# Reading an antibody interface on a halobacterial DsrE family protein

The surface that this antibody Fv covered on its target, a DsrE family protein from Halobacteria, was a stretch of strands flanked by loops and helices. It mixed acidic side chains with arginines, small hydrophobic residues and exposed backbone.

Target sequence: MNAVFHLSSGDVSDWRHALANVRNLLDDDTAETDDVVLLANGDAVHLFVEGSPLSRAVRSLDGDVRCLGCRNSLSGRDIPHSKLLSNVDTVPAGVGELTRLQHDGYAYLKVP

Starting binder: VH: EVTLKESGPALVKPTQTLTLTCTFSGFSHKRKRINVGWIRQPPGKALEWLANINENDIFYYNPSLKNRLTISKDTSKNQVVLTMTNMDPVDTATYYCARIQSDAFMVWGQGTMVTVSS VL: DIQMTQSPSSLSASVGDRVTITCLASEDLMYKVAWYQQKPGKAPKLLIYANDTLSSGVPSRFSGSGSGTDYTLTISSLQPEDFATYYCQQYKGGPLTFGGGTKVEIK

Co-folded model of the target and the binder:
């Protein structure tokens, strides 16, 4: 089964909670997951930028989780693509990708 | 960072069986599940898909080559093994293994050149 | 089998040019298309997957678009490091198939 975690909050405490939930799913032997996505839009795109207080935790997801940043949100905050962490992919619009993933049968998990 | 590396013979005689090994490493989380595909490229020509193996050991072969290909996984060694029987000079190519994520070939090995010559 | 007809097979362009490469599929891919860049002697590198998802580390001048049977890779302003061969690949179904490639050369 496939899951997408949707994060919009700019609060670091919400980021910690979201990352913990992602890890809990990866470690849950009762859930067989194939593709796990963490998608950030709005202020949450700051989680994926160099210098983020949780940048080490985000990098640790490399190979296990597809980390997706919303380009519209990055552009609206003047965040250049070159400042993203090395394991972050980007999509034109976060909500567009969320719509497509749910259409493809991904379980949607708003975090927090 | 996940990396893959192909290993195997550089030279094979016609009719021999080719065995290629893909060794993967660099997971920060202990994983025994990896989706791997094999792709080849004859010199100066386009890419050709050979076979995939998914995390559930379900495998798929290119139908044009299905009777010649076997793919298996050894999770204790972090390896995927491709075997191709009855090699012919037209099979001369660079052989790549690649990690599959979201059904795309996300990370590629450096490739290994295999020449089939009498 | 899903056939991928990639065009052009080669093109010459100058630094700063906008480059467009197309793939025509024999059936609807439902945006399950990837684009790869390959430089001589190197392995292919994923640029774009799921039609328009830009892989990490790939410059934003690369973009993918299209729907149905028609898909396009665009380089908005060609840079010296972009001279390479580009491949499309479908993963909608059946045997996975690649386009024939497009060689982008300096003019």
């Amino acid at each position: 089964m496939n899951a997408v975690f949707h994060l919009s909050s700019g609060d670091v405490s919400d980021w910690r909670h979201a990352l913990a939930n992602v890890r809990n799913l990866l470690d849950d032997d009762t859930a067989e997951t194939d593709d796990v996505v963490l998608l950030a839009n709005g202020d949450a795109v700051h989680l994926f930028v160099e210098g983020s207080p949780l940048s080490r935790a985000v990098r640790s997801l490399d190979g296990d989780v597809r980390c997706l940043g919303c380009r519209n949100s990055l552009s609206g905050r003047d965040i250049p693509h070159s400042k993203l962490l090395s394991n972050v992919d980007t999509v034109p619009a976060g909500v567009g990708e969320l719509t497509r993933l749910q259409h493809d049968g991904y379980a949607y998990l708003k975090v927090p | 960072e996940v990396t893959l590396k192909e290993s195997g013979p550089a030279l094979v005689k016609p009719t021999q069986t080719l065995t290629l090994t893909c060794t993967f490493s660099g997971f920060s989380h202990k994983r025994k599940r990896i989706n791997v595909g094999w792709i080849r490229q004859p010199p100066g020509k386009a890419l050709e898909w050979l076979a995939n193996i998914n995390e559930n050991d379900i495998f798929y072969y290119n139908p044009s080559l299905k009777n010649r290909l076997t793919i298996s996984k050894d999770t204790s060694k972090n390896q995927v093994v491709l075997t191709m029987t009855n090699m012919d000079p037209v099979d001369t190519a660079t052989y790549y293994c690649a990690r599959i994520q979201s059904d795309a070939f996300m990370v590629w090995g450096q490739g290994t050149m295999v020449t089939v010559s009498s | 089998d899903i056939q991928m007809t990639q065009s052009p097979s080669s093109l010459s362009a100058s630094v700063g040019d906008r480059v467009t490469i197309t793939c025509l599929a024999s059936e609807d891919l439902m945006y399950k298309v990837a684009w790869y860049q390959q430089k001589p002697g190197k392995a292919p590198k994923l640029l774009i997957y799921a039609n328009d998802t830009l892989s990490s580390g790939v410059p934003s001048r690369f973009s993918g678009s299209g729907s149905g049977t028609d898909y396009t890779l665009t380089i908005s302003s060609l840079q010296p490091e972009d001279f390479a061969t580009y491949y499309c690949q479908q993963y909608k179904g059946g045997p996975l198939t690649f386009g024939g490639g497009t060689k982008v050369e300096i003019k």

All structures and outcomes here were computed with a model, and none was verified by measurement. Numbering is sequential along each chain, with no antibody scheme applied. Binder residues carry VH or VL, and unprefixed residues belong to the target.

At the start, CDR-L2 and nearby framework lay along target residues D89 to P92, while CDR-H1 and CDR-H3 met the region around G63, D64 and R66. Each trial made two swaps in the parent sequence, meaning the best design so far.

## Trial 1

VH H29->R + VH M106->V was predicted to bind far worse than the parent sequence. VH H29, in CDR-H1, had no steady target contact, and VH M106, in CDR-H3, only grazed R66. The variant could not be placed reliably, a loss that these sparse contacts did not explain.

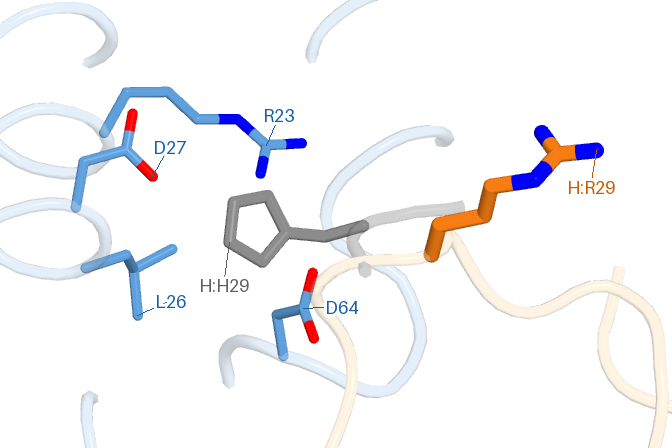
VH H29->R near R23, D27 and D64, with the old side chain gray, the new one orange and target residues blue. Dashes in these pictures mark polar contacts in a single prediction; the text follows the consensus of the predictions, so the two can differ.

## Trial 2

The VH R99->K + VH Q101->N variant, modelled with the target, seemed a much weaker binder. In CDR-H3, VH R99 had rested against G63 and hydrogen-bonded to its backbone, while VH Q101 brushed the same glycine. No dependable complex emerged. Both swaps look conservative, but lysine lacks arginine's flat array of hydrogen-bond donors, and asparagine has less reach than glutamine.

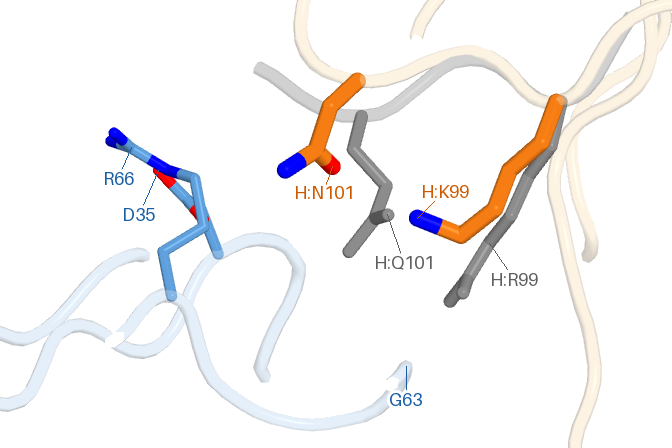
VH R99->K + VH Q101->N laid onto the parent pose, near D35, G63 and R66.

## Trial 3

VH R99->S + VL Y49->P left the predicted hold far looser, with no settled binding position. Serine was probably too short to replace the arginine at G63. In the framework, VL Y49 had hydrogen-bonded to R66 and D89, which a proline side chain cannot do. Either swap could have done the damage.

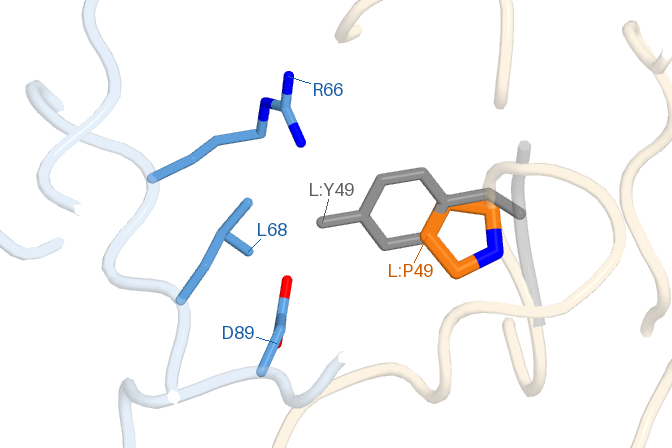
VL Y49->P laid onto the parent pose, beside R66, L68 and D89.

## Trial 4

With VH S102->L + VL L54->Y, predicted binding went up, and the variant became the parent sequence. In CDR-H3, VH S102 had leaned only on R66. Leucine also reached target D35, V37 and Y106, and its backbone hydrogen-bonded to D35.

In CDR-L2, tyrosine kept the backbone-to-backbone hydrogen bond with T90 and added packing against R71. A close approach between acidic VL D52 and E97 also disappeared. Both larger side chains plausibly covered more surface, though their contributions could not be separated.

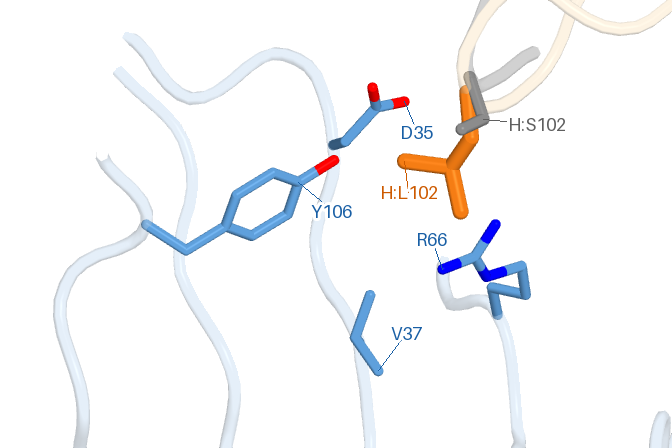
VH S102->L among target D35, V37, R66 and Y106.

## Trial 5

VH H29->K + VL T53->I made the modelled binder far inferior to the parent sequence. By now VH H29 lay against R23 and D64, while VL T53, in CDR-L2, sat on V91. The variant's placement was uncertain. Losing the histidine ring or crowding V91 with isoleucine might have been responsible.

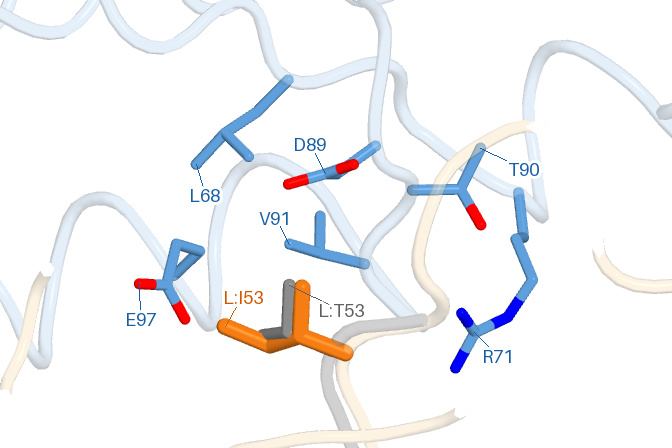
VL T53->I near L68, T90, V91 and E97.

## Trial 6

For VH Q101->M + VH M106->R, computed affinity increased, and both swaps were carried forward. The old CDR-H3 residues had made only glancing contacts. VH M101 now packed against R66, and VH R106 formed a salt bridge with D89. Methionine can lie along an arginine's hydrocarbon stem, and a positive charge suits an aspartate, so both may have helped.

Elsewhere, VH R33 gained a hydrogen bond to the D34 backbone and VL S56 met S86. VH L102 lost its D35 hydrogen bond and its contact with target Y106, and VL K32 lost a salt bridge to D104.

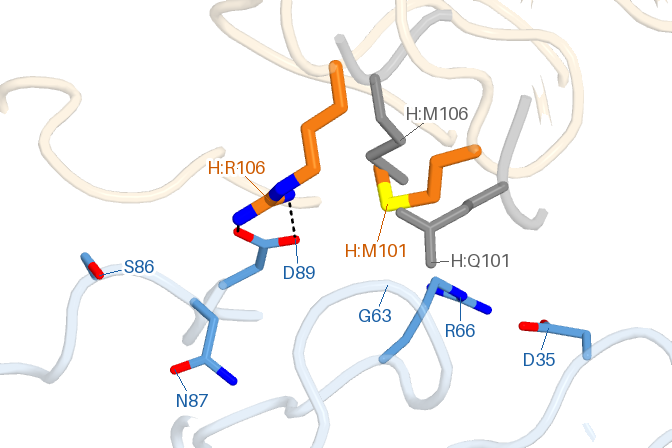
VH Q101->M + VH M106->R with D35, G63, R66 and D89.

## Trial 7

Between VH R106->S + VL Y54->R and the parent sequence, the parent was by far the better predicted binder. The variant found no convincing fit. Serine could not keep the D89 salt bridge, and replacing tyrosine with arginine would put a positive charge beside R71, possibly turning packing into repulsion.

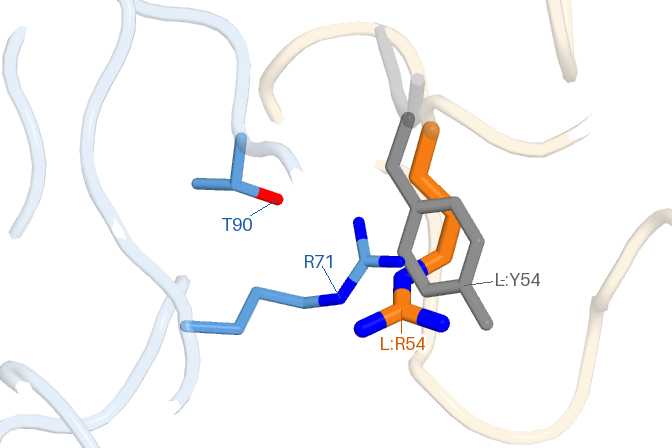
VL Y54->R laid onto the parent pose, next to R71 and T90.

## Trial 8

The VH R31->Y + VL T53->R variant appeared much weaker in the model, which could not position it with confidence. VH R31, in CDR-H1, had formed a salt bridge with D27 that tyrosine could not supply. Arginine was also probably too bulky for the spot where VL T53 met V91.

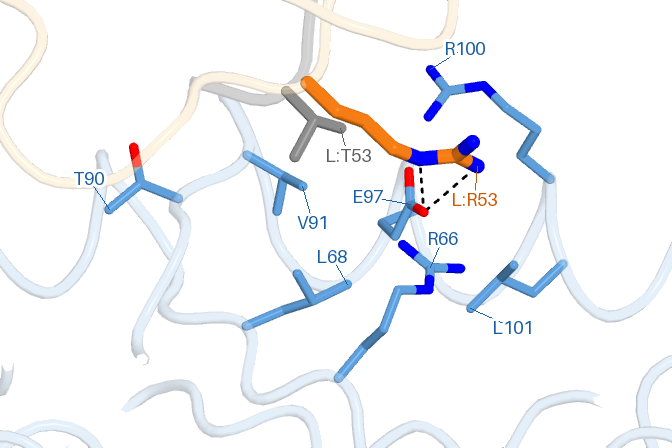
VL T53->R near R66, L68, V91, E97 and R100.

## Trial 9

VL Y49->H + VL S55->H greatly loosened the predicted grip. VL Y49 had packed against R66 and D89 and hydrogen-bonded to the latter, whereas VL S55, in CDR-L2, only skimmed D89. No trustworthy pose resulted. Histidine may have lacked tyrosine's reach at one site or crowded the other.

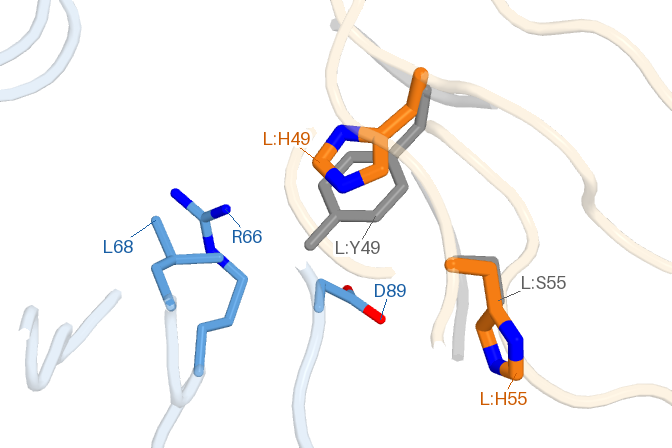
VL Y49->H + VL S55->H beside R66, L68 and D89.

## Trial 10

With VH R33->N + VH R106->A, predicted binding fell sharply. VH R33, in CDR-H1, had hydrogen-bonded to the D34 backbone and lain against D64, and VH R106 had paired with D89. Neither replacement kept a steady target contact, and VL S56 no longer packed against S86. Short, neutral side chains seemingly could not engage these acidic patches.

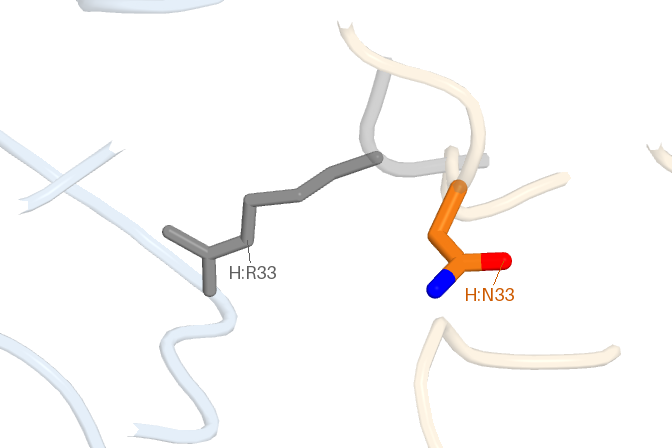
VH R33->N, with the old binder laid onto the new pose and no target residue close enough to draw.

## Trial 11

VH R33->K + VL Y49->W gave a binder expected to be far inferior to the parent sequence. Charge and aromatic character were preserved, yet no reliable complex formed in the model. Shape and hydrogen-bond geometry may therefore have mattered, for the arginine at D34, the tyrosine at D89, or both.

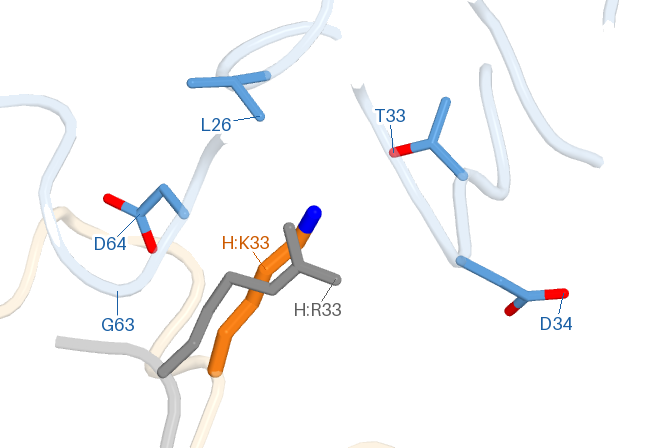
VH R33->K near target T33, D34, G63 and D64.

## Trial 12

For VL D52->Q + VL T53->V, computed affinity rose greatly, making this the new parent sequence. VL D52, in CDR-L2, had a backbone hydrogen bond to R71, packing against P92 and a salt bridge with R100, but it also sat close to negatively charged E97. Glutamine only brushed T90, V91, P92 and R100. Valine kept threonine's contact with V91, and VL Y54 gained one with P92.

The prediction thus improved despite a lost salt bridge. Relief of repulsion from E97 may have contributed, as may valine, which offered V91 a fully nonpolar partner of threonine's size.

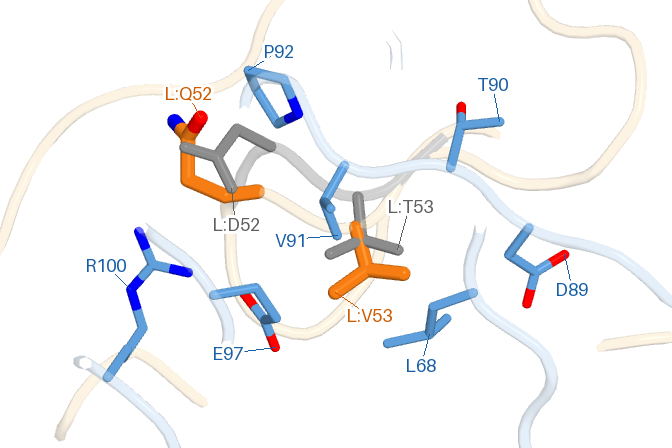
VL D52->Q + VL T53->V with T90, V91, P92, E97 and R100.

## Trial 13

Set against the parent sequence, VH R99->G + VL Y54->P was much the poorer predicted binder, and its position was unresolved. Glycine removed the side chain of VH R99, by now salt-bridged to D62. Proline lacks both the aromatic ring that lay against R71, T90 and P92 and a backbone NH, so it may also have disrupted the pairing with T90.

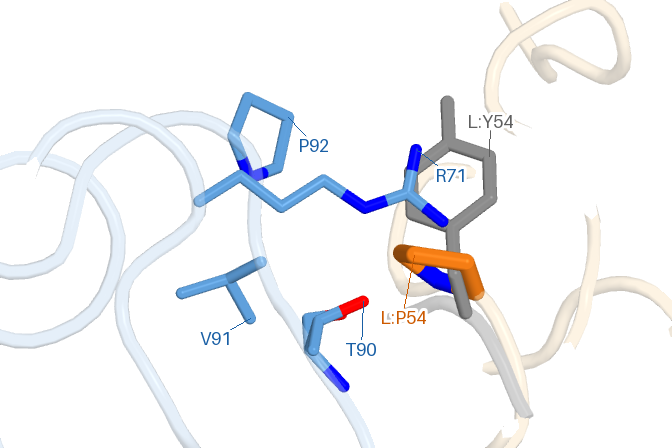
VL Y54->P laid onto the parent pose, near R71, T90, V91 and P92.

## Trial 14

The modelled VH R106->K + VL Y49->E variant looked far weaker. Both original residues had engaged D89, and without them no clear binding arrangement emerged. Lysine kept the charge with less reach, while glutamate removed the ring against R66 and may have repelled D89.

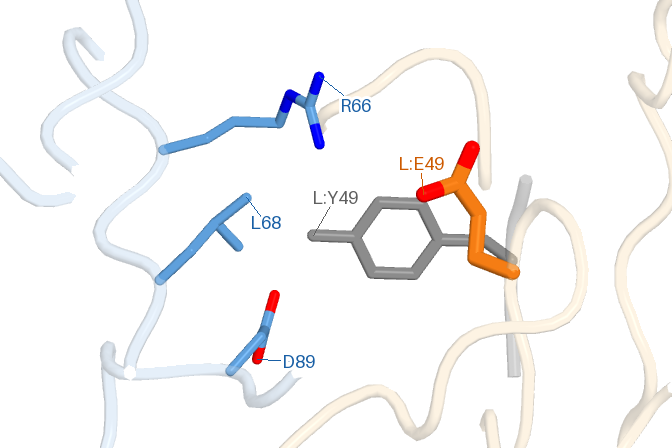
VL Y49->E laid onto the parent pose, beside R66, L68 and D89.

## Trial 15

VH R99->G + VL V53->A left the predicted hold looser. The D62 salt bridge vanished and alanine only grazed T90 and V91, losses that a new backbone hydrogen bond from VH V2 to D62 apparently did not offset. The same glycine swap accompanied a larger drop in trial 13, suggesting that the proline there was more damaging than the alanine here.

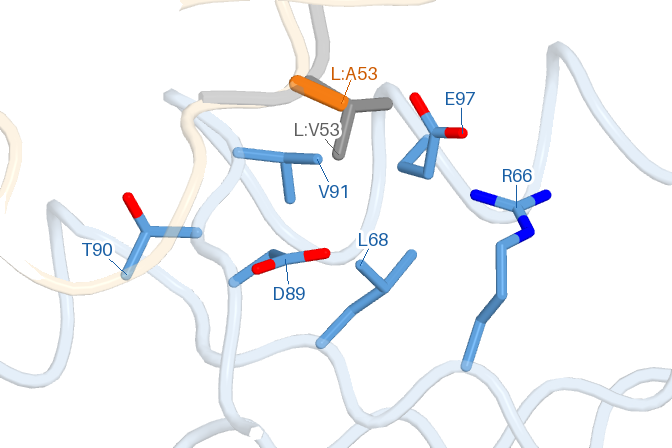
VL V53->A near L68, T90 and V91.

## What this target wants from a binder

The best design came from trial 12 and was predicted to bind far better than the start, with a confidently modelled interface. It carried VH Q101->M + VH S102->L + VH M106->R + VL D52->Q + VL T53->V + VL L54->Y.

Final binder: VH: EVTLKESGPALVKPTQTLTLTCTFSGFSHKRKRINVGWIRQPPGKALEWLANINENDIFYYNPSLKNRLTISKDTSKNQVVLTMTNMDPVDTATYYCARIMLDAFRVWGQGTMVTVSS VL: DIQMTQSPSSLSASVGDRVTITCLASEDLMYKVAWYQQKPGKAPKLLIYANQVYSSGVPSRFSGSGSGTDYTLTISSLQPEDFATYYCQQYKGGPLTFGGGTKVEIK

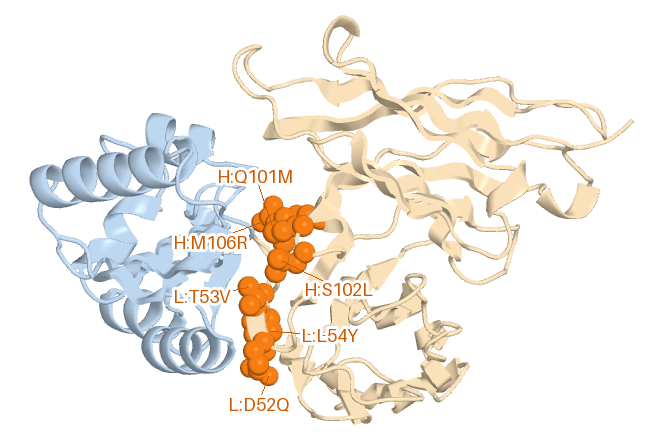
The final complex, with the target pale blue, the binder pale orange and side chains that differ from the start as orange spheres.

Because swaps came in pairs, preferences at single positions remain inferences. On VH, the predictions favored arginines facing aspartates: VH R33 at D64, VH R99 at D62 and VH R106 at D89. They also favored sizeable nonpolar side chains around R66, supplied by VH M101 and VH L102.

On VL, they favored tyrosines beside target arginines, with VL Y49 at R66 and D89, and VL Y54 at R71 and P92. Between these, neutral VL Q52 and compact, nonpolar VL V53 fared best, while backbone hydrogen bonds tied VL Y54 to T90 and VL S56 to D89.

The predictions argued against replacing those three VH arginines, even with lysine, exchanging VL Y49, even for another ring, or going larger or smaller than valine opposite V91. They also disfavored proline at either tyrosine position and like charges beside R71, D89 or E97.